# Mutating a minibinder against a DUF5049 protein

The target is a DUF5049 domain-containing protein from Paenibacillaceae.

Target sequence: MSIQISEIVMDGLSAVQTSDDEIDLYDIPTVIRWLEAHSFPEAASWMGCHETAYRDGLIVGFEVEPW

Starting binder: SRKFEVNASLEVREENGRRYLAINIIISKENPGKPKLNFQLRFYEDKLDDVDFDDPEDIMRFLLERAESVRSRRSGFAYFLLAFILAIKAILNQ

Computed backbone of the complex, before any changes:
């Protein structure tokens, strides 16, 4: 069972993971700050409101609502 | 040189009597001890018009149209999807 997220959240998280910065995906405050600094405010907001779902998604995967 | 890898696949799946196109995308760092991001997009047959899930070329047409429709949004995801679809199209057209 996967955690459901939007395309905007996927876009932000993929940008974190593909960046040159060494970001620990489990360090939620750092991920949020990175997202805000790189013009992903909607993904940052989702992270702040859904920390448990995010952690679960790192383990079980994310299902993305298509555009 | 040490950055990330993107692995992607496309499949047709059926669950509970519903068929869907699944695009699986895994984004991992070079270091194998780092977590992976695992995304799946689902396009359900019963929510789509004019896509023949038994015709690979029609599936490819649909995916290209979807990827191009969001290109103007400056979405990193749309760029990954477009590149993946173009790579599959190039392989199929050999």
């Amino acid at each position: 069972m996967s955690i459901q997220i939007s395309e905007i959240v996927m876009d932000g998280l993929s940008a974190v993971q593909t960046s040159d910065d060494e970001i620990d995906l489990y360090d939620i405050p750092t991920v949020i700050r990175w997202l805000e600094a790189h013009s992903f405010p909607e993904a940052a907001s989702w992270m702040g409101c859904h920390e448990t779902a995010y952690r679960d998604g790192l383990i079980v995967g994310f299902e993305v609502e298509p555009w | 040189s040490r950055k990330f890898e993107v692995n992607a696949s496309l499949e047709v799946r059926e669950e509970n009597g519903r068929r869907y196109l699944a695009i699986n995308i895994i984004i991992s760092k070079e270091n194998p001890g780092k977590p992976k991001l695992n995304f799946q997009l689902r396009f359900y047959e019963d929510k789509l018009d004019d896509v023949d899930f038994d015709d690979p070329e029609d599936i490819m047409r649909f995916l290209l149209e979807r990827a191009e429709s969001v290109r103007s949004r400056r979405s990193g995801f749309a760029y990954f999807l477009l590149a993946f679809i173009l790579a599959i199209k190039a392989i199929l057209n050999q």

None of these binders has been made or tested; all structures and binding effects are predictions.

## Strand 3 and its neighbours

Trial 1 makes L41→I/S75→G in the starting binder, our first working design, and binding would probably be unaffected. On binder strand 3, isoleucine keeps leucine's contact with target V64 and trades W67 for P66, so either isomer seems to suit this nonpolar patch. Loop position 75 only grazes target D11 before and after.

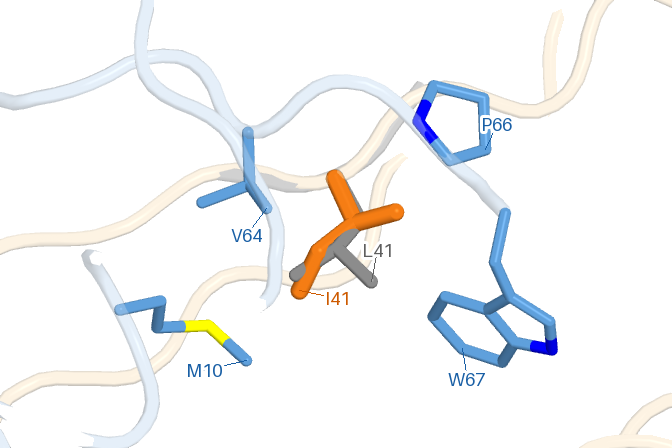
L41→I near target V64, P66 and W67, with the old side chain gray, the new one orange and target residues blue. These views use one predicted model apiece and draw its polar contacts as dashes; the text goes by what most predictions agree on, which may be fewer bonds.

For trial 2, F39→R/S69→N, predicted binding deteriorates sharply. Binder F39 sits against target I5, M10, F62 and V64, whereas S69, on helix 1, merely brushes target W67. The variant has no reliable docked structure. Burying a charge in that hydrophobic cluster is a plausible cause, though the mutations are not separated.

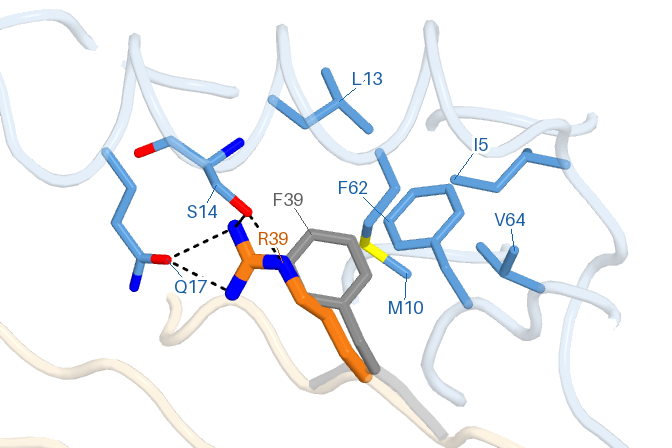
F39→R among target I5, M10, F62 and V64.

Against the working design, trial 3, S28→V/L37→M, is predicted to be about equivalent. Methionine on strand 3 retains target L13 and Q17 but lets go of L25, and position 28 on strand 2 stays peripheral. Binder R2 gains a salt bridge to target E22, so small gains and losses may cancel.

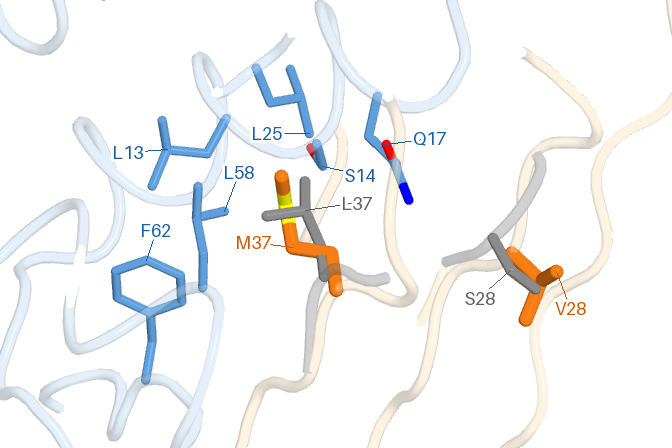
L37→M/S28→V near target L13, Q17 and L25.

Trial 4 tries Q40→F/L41→I, and the computed verdict is beneficial. Position 40 keeps the backbone hydrogen bonds that pair strand 3 with target F62 and V64, and its new ring lies against target E63. Binder I41 touches target V64 and W67, as leucine did. Since L41→I made little difference in trial 1, the ring is the likelier contributor, perhaps by covering the paired strands. This becomes the working design.

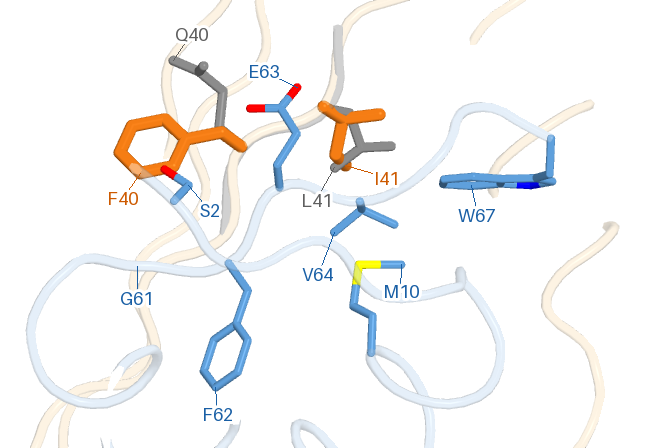
Q40→F/L41→I beside target F62, E63, V64 and W67.

On prediction, trial 5, R42→A/F43→E, would make binding weaker. Alanine removes the salt bridge from strand 3 to target E63. Glutamate still reaches target P66 and W67, but offers these rings a charge in place of an aromatic partner. Either change could be costly, and the working design stays.

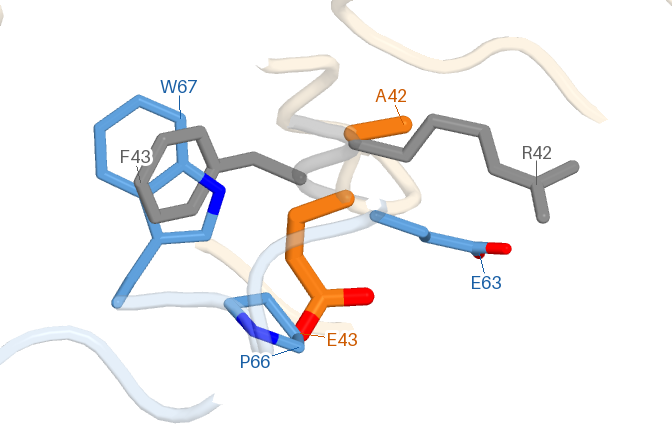
F43→E/R42→A near target E63, P66 and W67.

## The helices and the strand pairing

If F77→V/A78→H were made, as in trial 6, binding would probably be much the same. Neither of these helix 2 positions has a steady target contact in the working design. Valine picks up target M10 and S14 without evident benefit, and histidine finds no lasting partner.

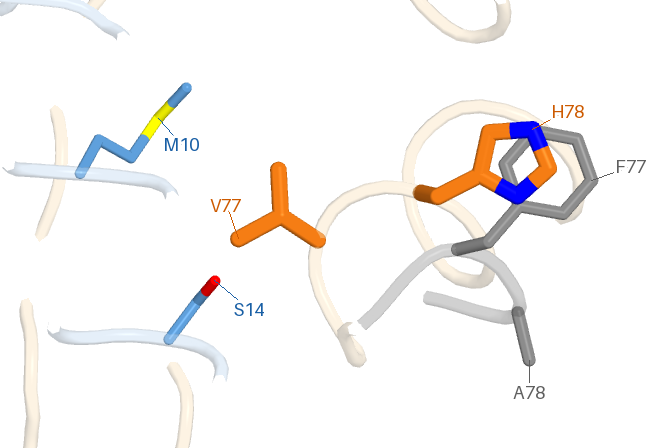
F77→V/A78→H near target M10 and S14, with the old binder laid onto the new pose.

For trial 7, K29→E/R66→E, binding probably deteriorates. Binder K29, on strand 2, donates hydrogen bonds to the backbone of target Q17 and S19, which glutamate cannot do. On helix 1, the packing and hydrogen bonding of R66 with target W67 dwindle to a hydrogen bond alone. Both mutations also bring negative charge toward an acidic target, which may add repulsion.

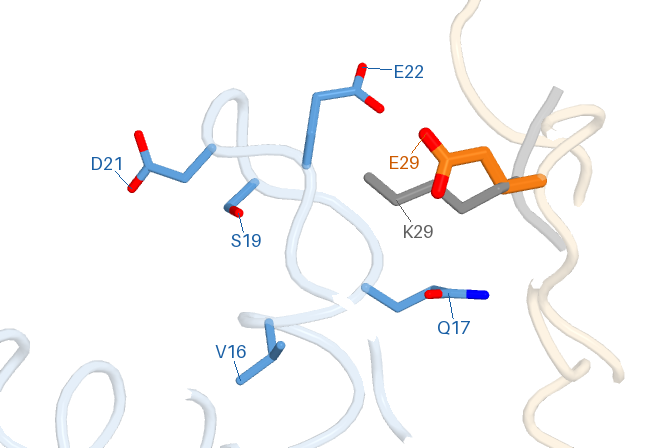
K29→E near target Q17, S19, D21 and E22.

Compared with the working design, trial 8, R42→A/F43→N, is predicted to be far worse. No dependable pose emerges for this variant, which gives up both the arginine facing target E63 and the ring facing target P66 and W67. It differs from trial 5 only at position 43, so asparagine fares worse there than glutamate. Its shorter side chain may cover the target's rings less well.

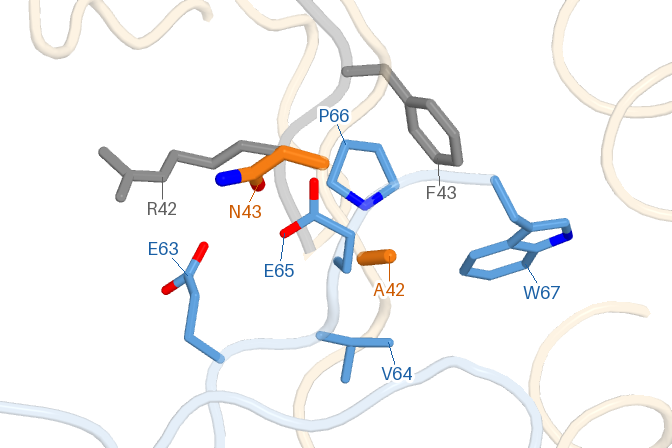
R42→A/F43→N near target E63, P66 and W67, with the variant laid onto the earlier design's pose.

Trial 9 tries K29→T/F39→S, and the computed effect is inconsequential. Threonine loses the lysine's hydrogen bonds, and serine keeps only target M10 from the hydrophobic cluster. The pose shifts, however, and binder G33 and K34 form hydrogen bonds to the backbone of target L25 and V16, respectively, which may compensate. Neither K29 nor F39 appears indispensable, so trials 2 and 7 may owe more to the charges introduced or to their partner mutations.

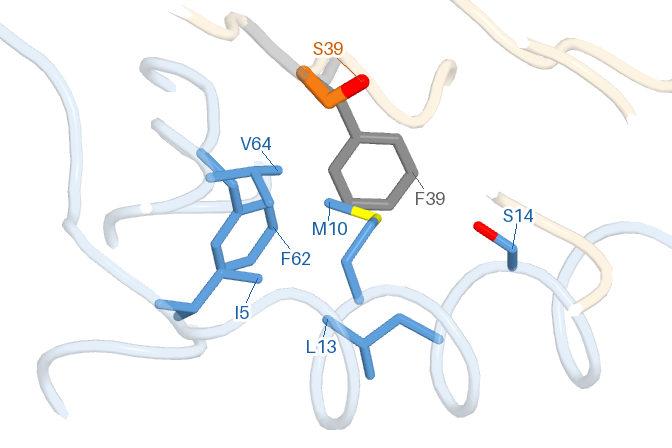
F39→S among target I5, M10, F62 and V64.

By prediction, trial 10, F40→Q/I41→A, would weaken binding. The strand pairing survives, but glutamine loses the ring's contact with target E63, and alanine touches target W67 without reaching V64. This fits the idea that side-chain coverage adds to backbone pairing, although each mutation's share is unknown.

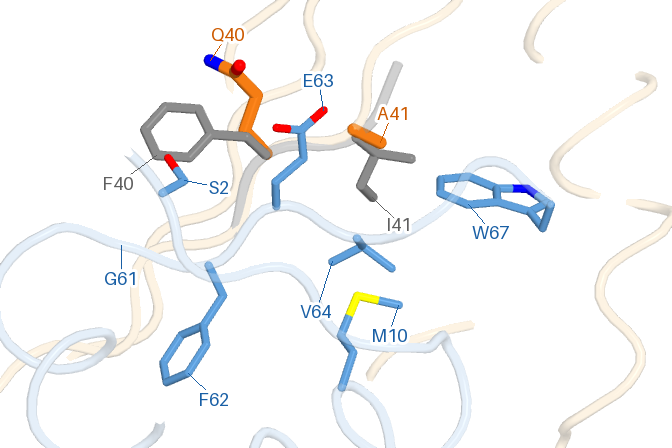
F40→Q/I41→A beside target F62, E63, V64 and W67.

## The binder's loops

With P35→N/V70→A, trial 11, binding would probably be little changed. In the loop before strand 3, asparagine keeps the backbone hydrogen bond to target Q17 and exchanges packing on Y26 for a hydrogen bond to the L25 backbone. In the loop after helix 1, alanine largely gives up valine's contacts with target D11 and W67. The exchanges appear to balance, and neither mutation is kept.

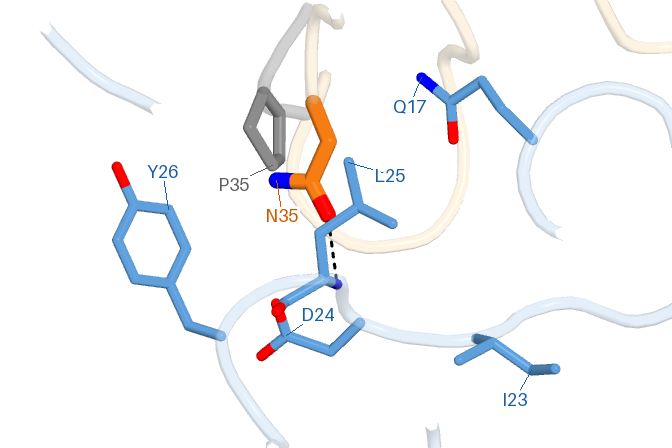
P35→N near target Q17, L25 and Y26.

For trial 12, K34→L/A78→H, binding probably improves. Loop residue 34 gives up a salt bridge to target E22 and instead rests against E22 and D24. Binder N31 now hydrogen-bonds to target E22, while binder K29 also reaches the backbone of target V16 and D21. Exposed salt bridges often contribute little, so a closer-fitting loop may be worth more. H78 has no steady target contact, making leucine the likelier cause, though it is never tried alone. Both mutations enter the working design.

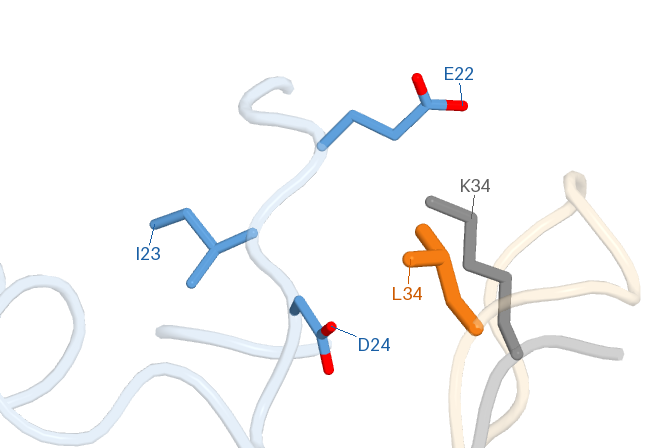
K34→L beside target E22 and D24.

Relative to this new working design, trial 13, K47→E/F77→V, is predicted to be worse. Binder F77 now packs against target W67, whereas valine only skims D11 and S14. The ring's new role could explain why the same mutation was tolerated in trial 6. Loop position 47 makes no steady target contact, though its charge reversal could act at a distance.

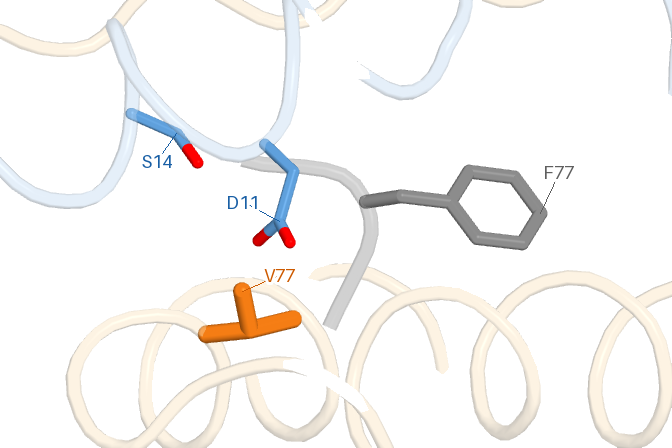
F77→V near target D11 and S14, with the old binder laid onto the new pose.

Trial 14 tries L21→I/N31→K, and the computed verdict is detrimental. Lysine turns the loop's hydrogen bond with target E22 into a salt bridge, but farther off, binder F43 loses target W67 and binder S72 loses target D11 and F40. Position 21, on strand 2, is away from the interface and might affect the binder's fold. The local contacts do not explain the result.

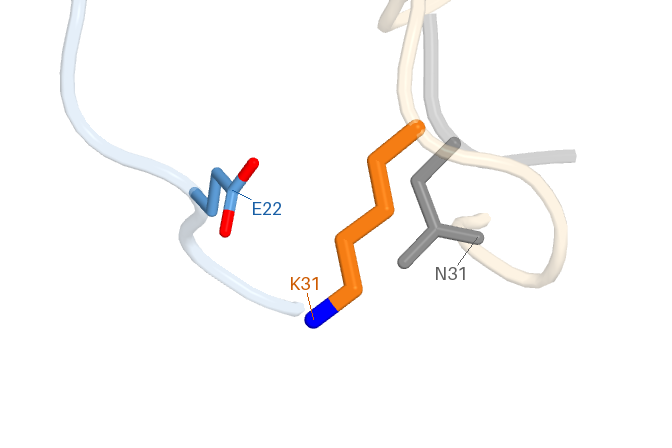
N31→K beside target E22.

## Strand 3 and the approach to helix 2

If N38→L/R74→Y were made, as in trial 15, binding would probably be compromised. Leucine on strand 3 preserves the backbone pairing with target F62 but loses contact with G61. Tyrosine engages target E7 and D11, while the backbone hydrogen bond from position 74 to target T18 disappears. Binder S69 and S72 also lose hydrogen bonds, suggesting that the loop before helix 2 is displaced.

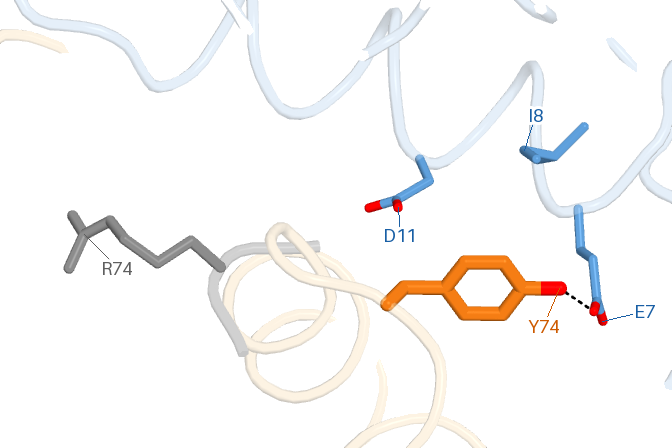
R74→Y near target E7 and D11, with the old binder laid onto the new pose.

For trial 16, K36→S/F43→Y, predicted binding declines. Loop position 36 is only lightly in contact with either side chain. Tyrosine keeps target P66 but loses W67, as does binder I41, and new salt bridges from binder R66 and R73 to target E7 do not appear to compensate. Even an added hydroxyl may disturb the fit at position 43.

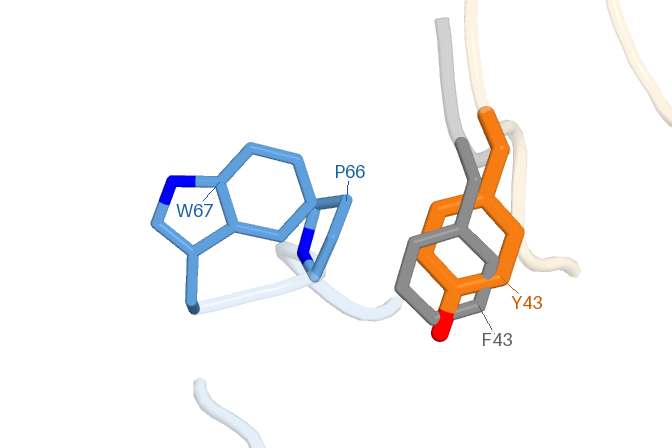
F43→Y beside target P66 and W67.

Set against the working design, trial 17, L48→I/G76→F, is expected to be worse. Glycine on helix 2 makes a backbone hydrogen bond to target S14. Phenylalanine loses it and packs on target T18, which binder Y79 no longer touches, so the added bulk may prevent a close approach. Loop position 48 has no steady target contact either way.

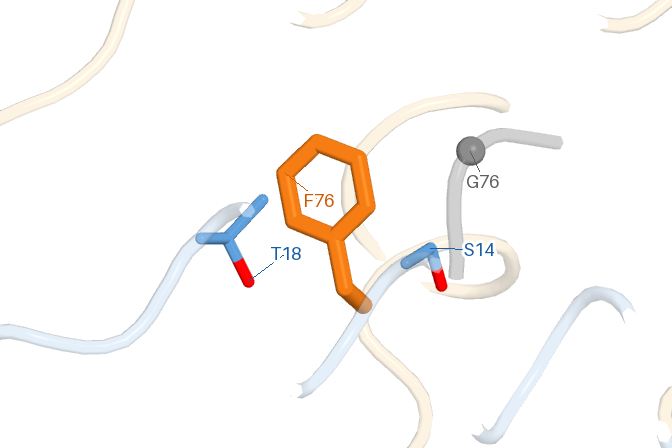
G76→F near target S14 and T18, with the old binder laid onto the new pose.

Trial 18 tries S75→L/F77→V, and the predicted effect is detrimental. Leucine reaches target E7, but valine loses target W67, and binder S69 and S72 lose their hydrogen bonds. The parallel with trial 13 suggests that F77 matters in this design, without isolating it.

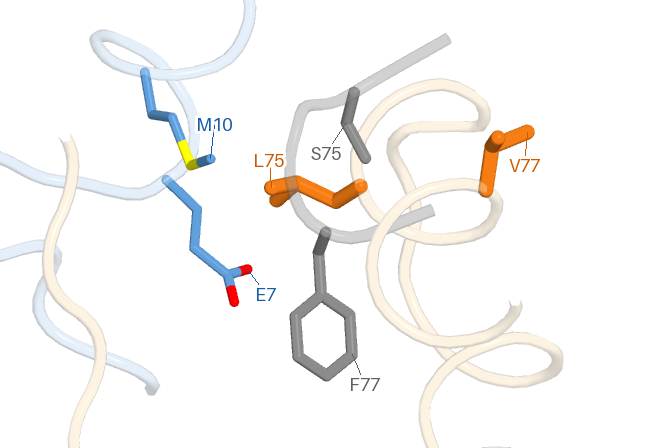
S75→L/F77→V near target E7 and M10, with the old binder laid onto the new pose.

## The whole interface

The best design is that of trial 12, carrying K34→L/Q40→F/L41→I/A78→H. It is predicted to bind far better than the start, with a confidently modelled interface.

Final binder: SRKFEVNASLEVREENGRRYLAINIIISKENPGLPKLNFFIRFYEDKLDDVDFDDPEDIMRFLLERAESVRSRRSGFHYFLLAFILAIKAILNQ

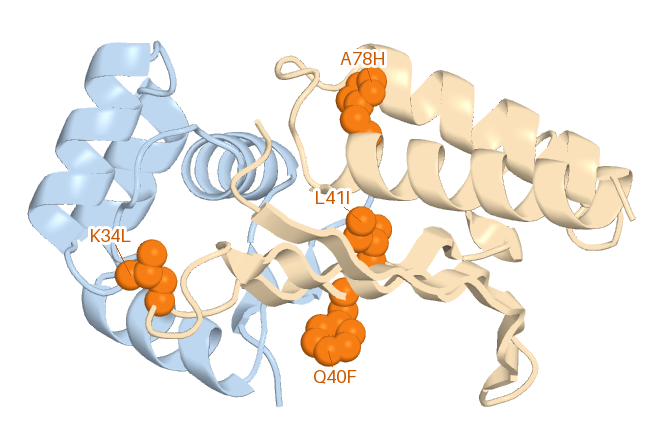
The final complex, with the target pale blue, the binder pale orange and the side chains that differ from the start as orange spheres.

The predictions favor a binder whose strand 3 pairs with the backbone of target F62 and V64 and covers the neighbouring surface. That means phenylalanine at binder position 40, isoleucine or leucine at 41, arginine at 42 facing target E63, and phenylalanine at 43 against target P66 and W67. Binder R66 and F77 further enclose that tryptophan. Binder L37 and F39 cover the hydrophobic patch around target L13, M10 and F62, although methionine at 37 is tolerated, as is serine at 39 in a shifted pose.

Along target Q17 to D24, the favored loop has K29 bonding to the backbone, N31 bonding to target E22, and leucine at 34. Glycine at binder position 76 appears to let helix 2 approach target S14.

Because mutations came in pairs, these preferences remain inferences. The predictions discourage a buried charge at binder position 39, polar groups at 43, bulk at 76 and acidic replacements for the binder's basic residues. They also caution against counting on salt bridges: even on this acidic target, close packing and backbone hydrogen bonds are the better guide.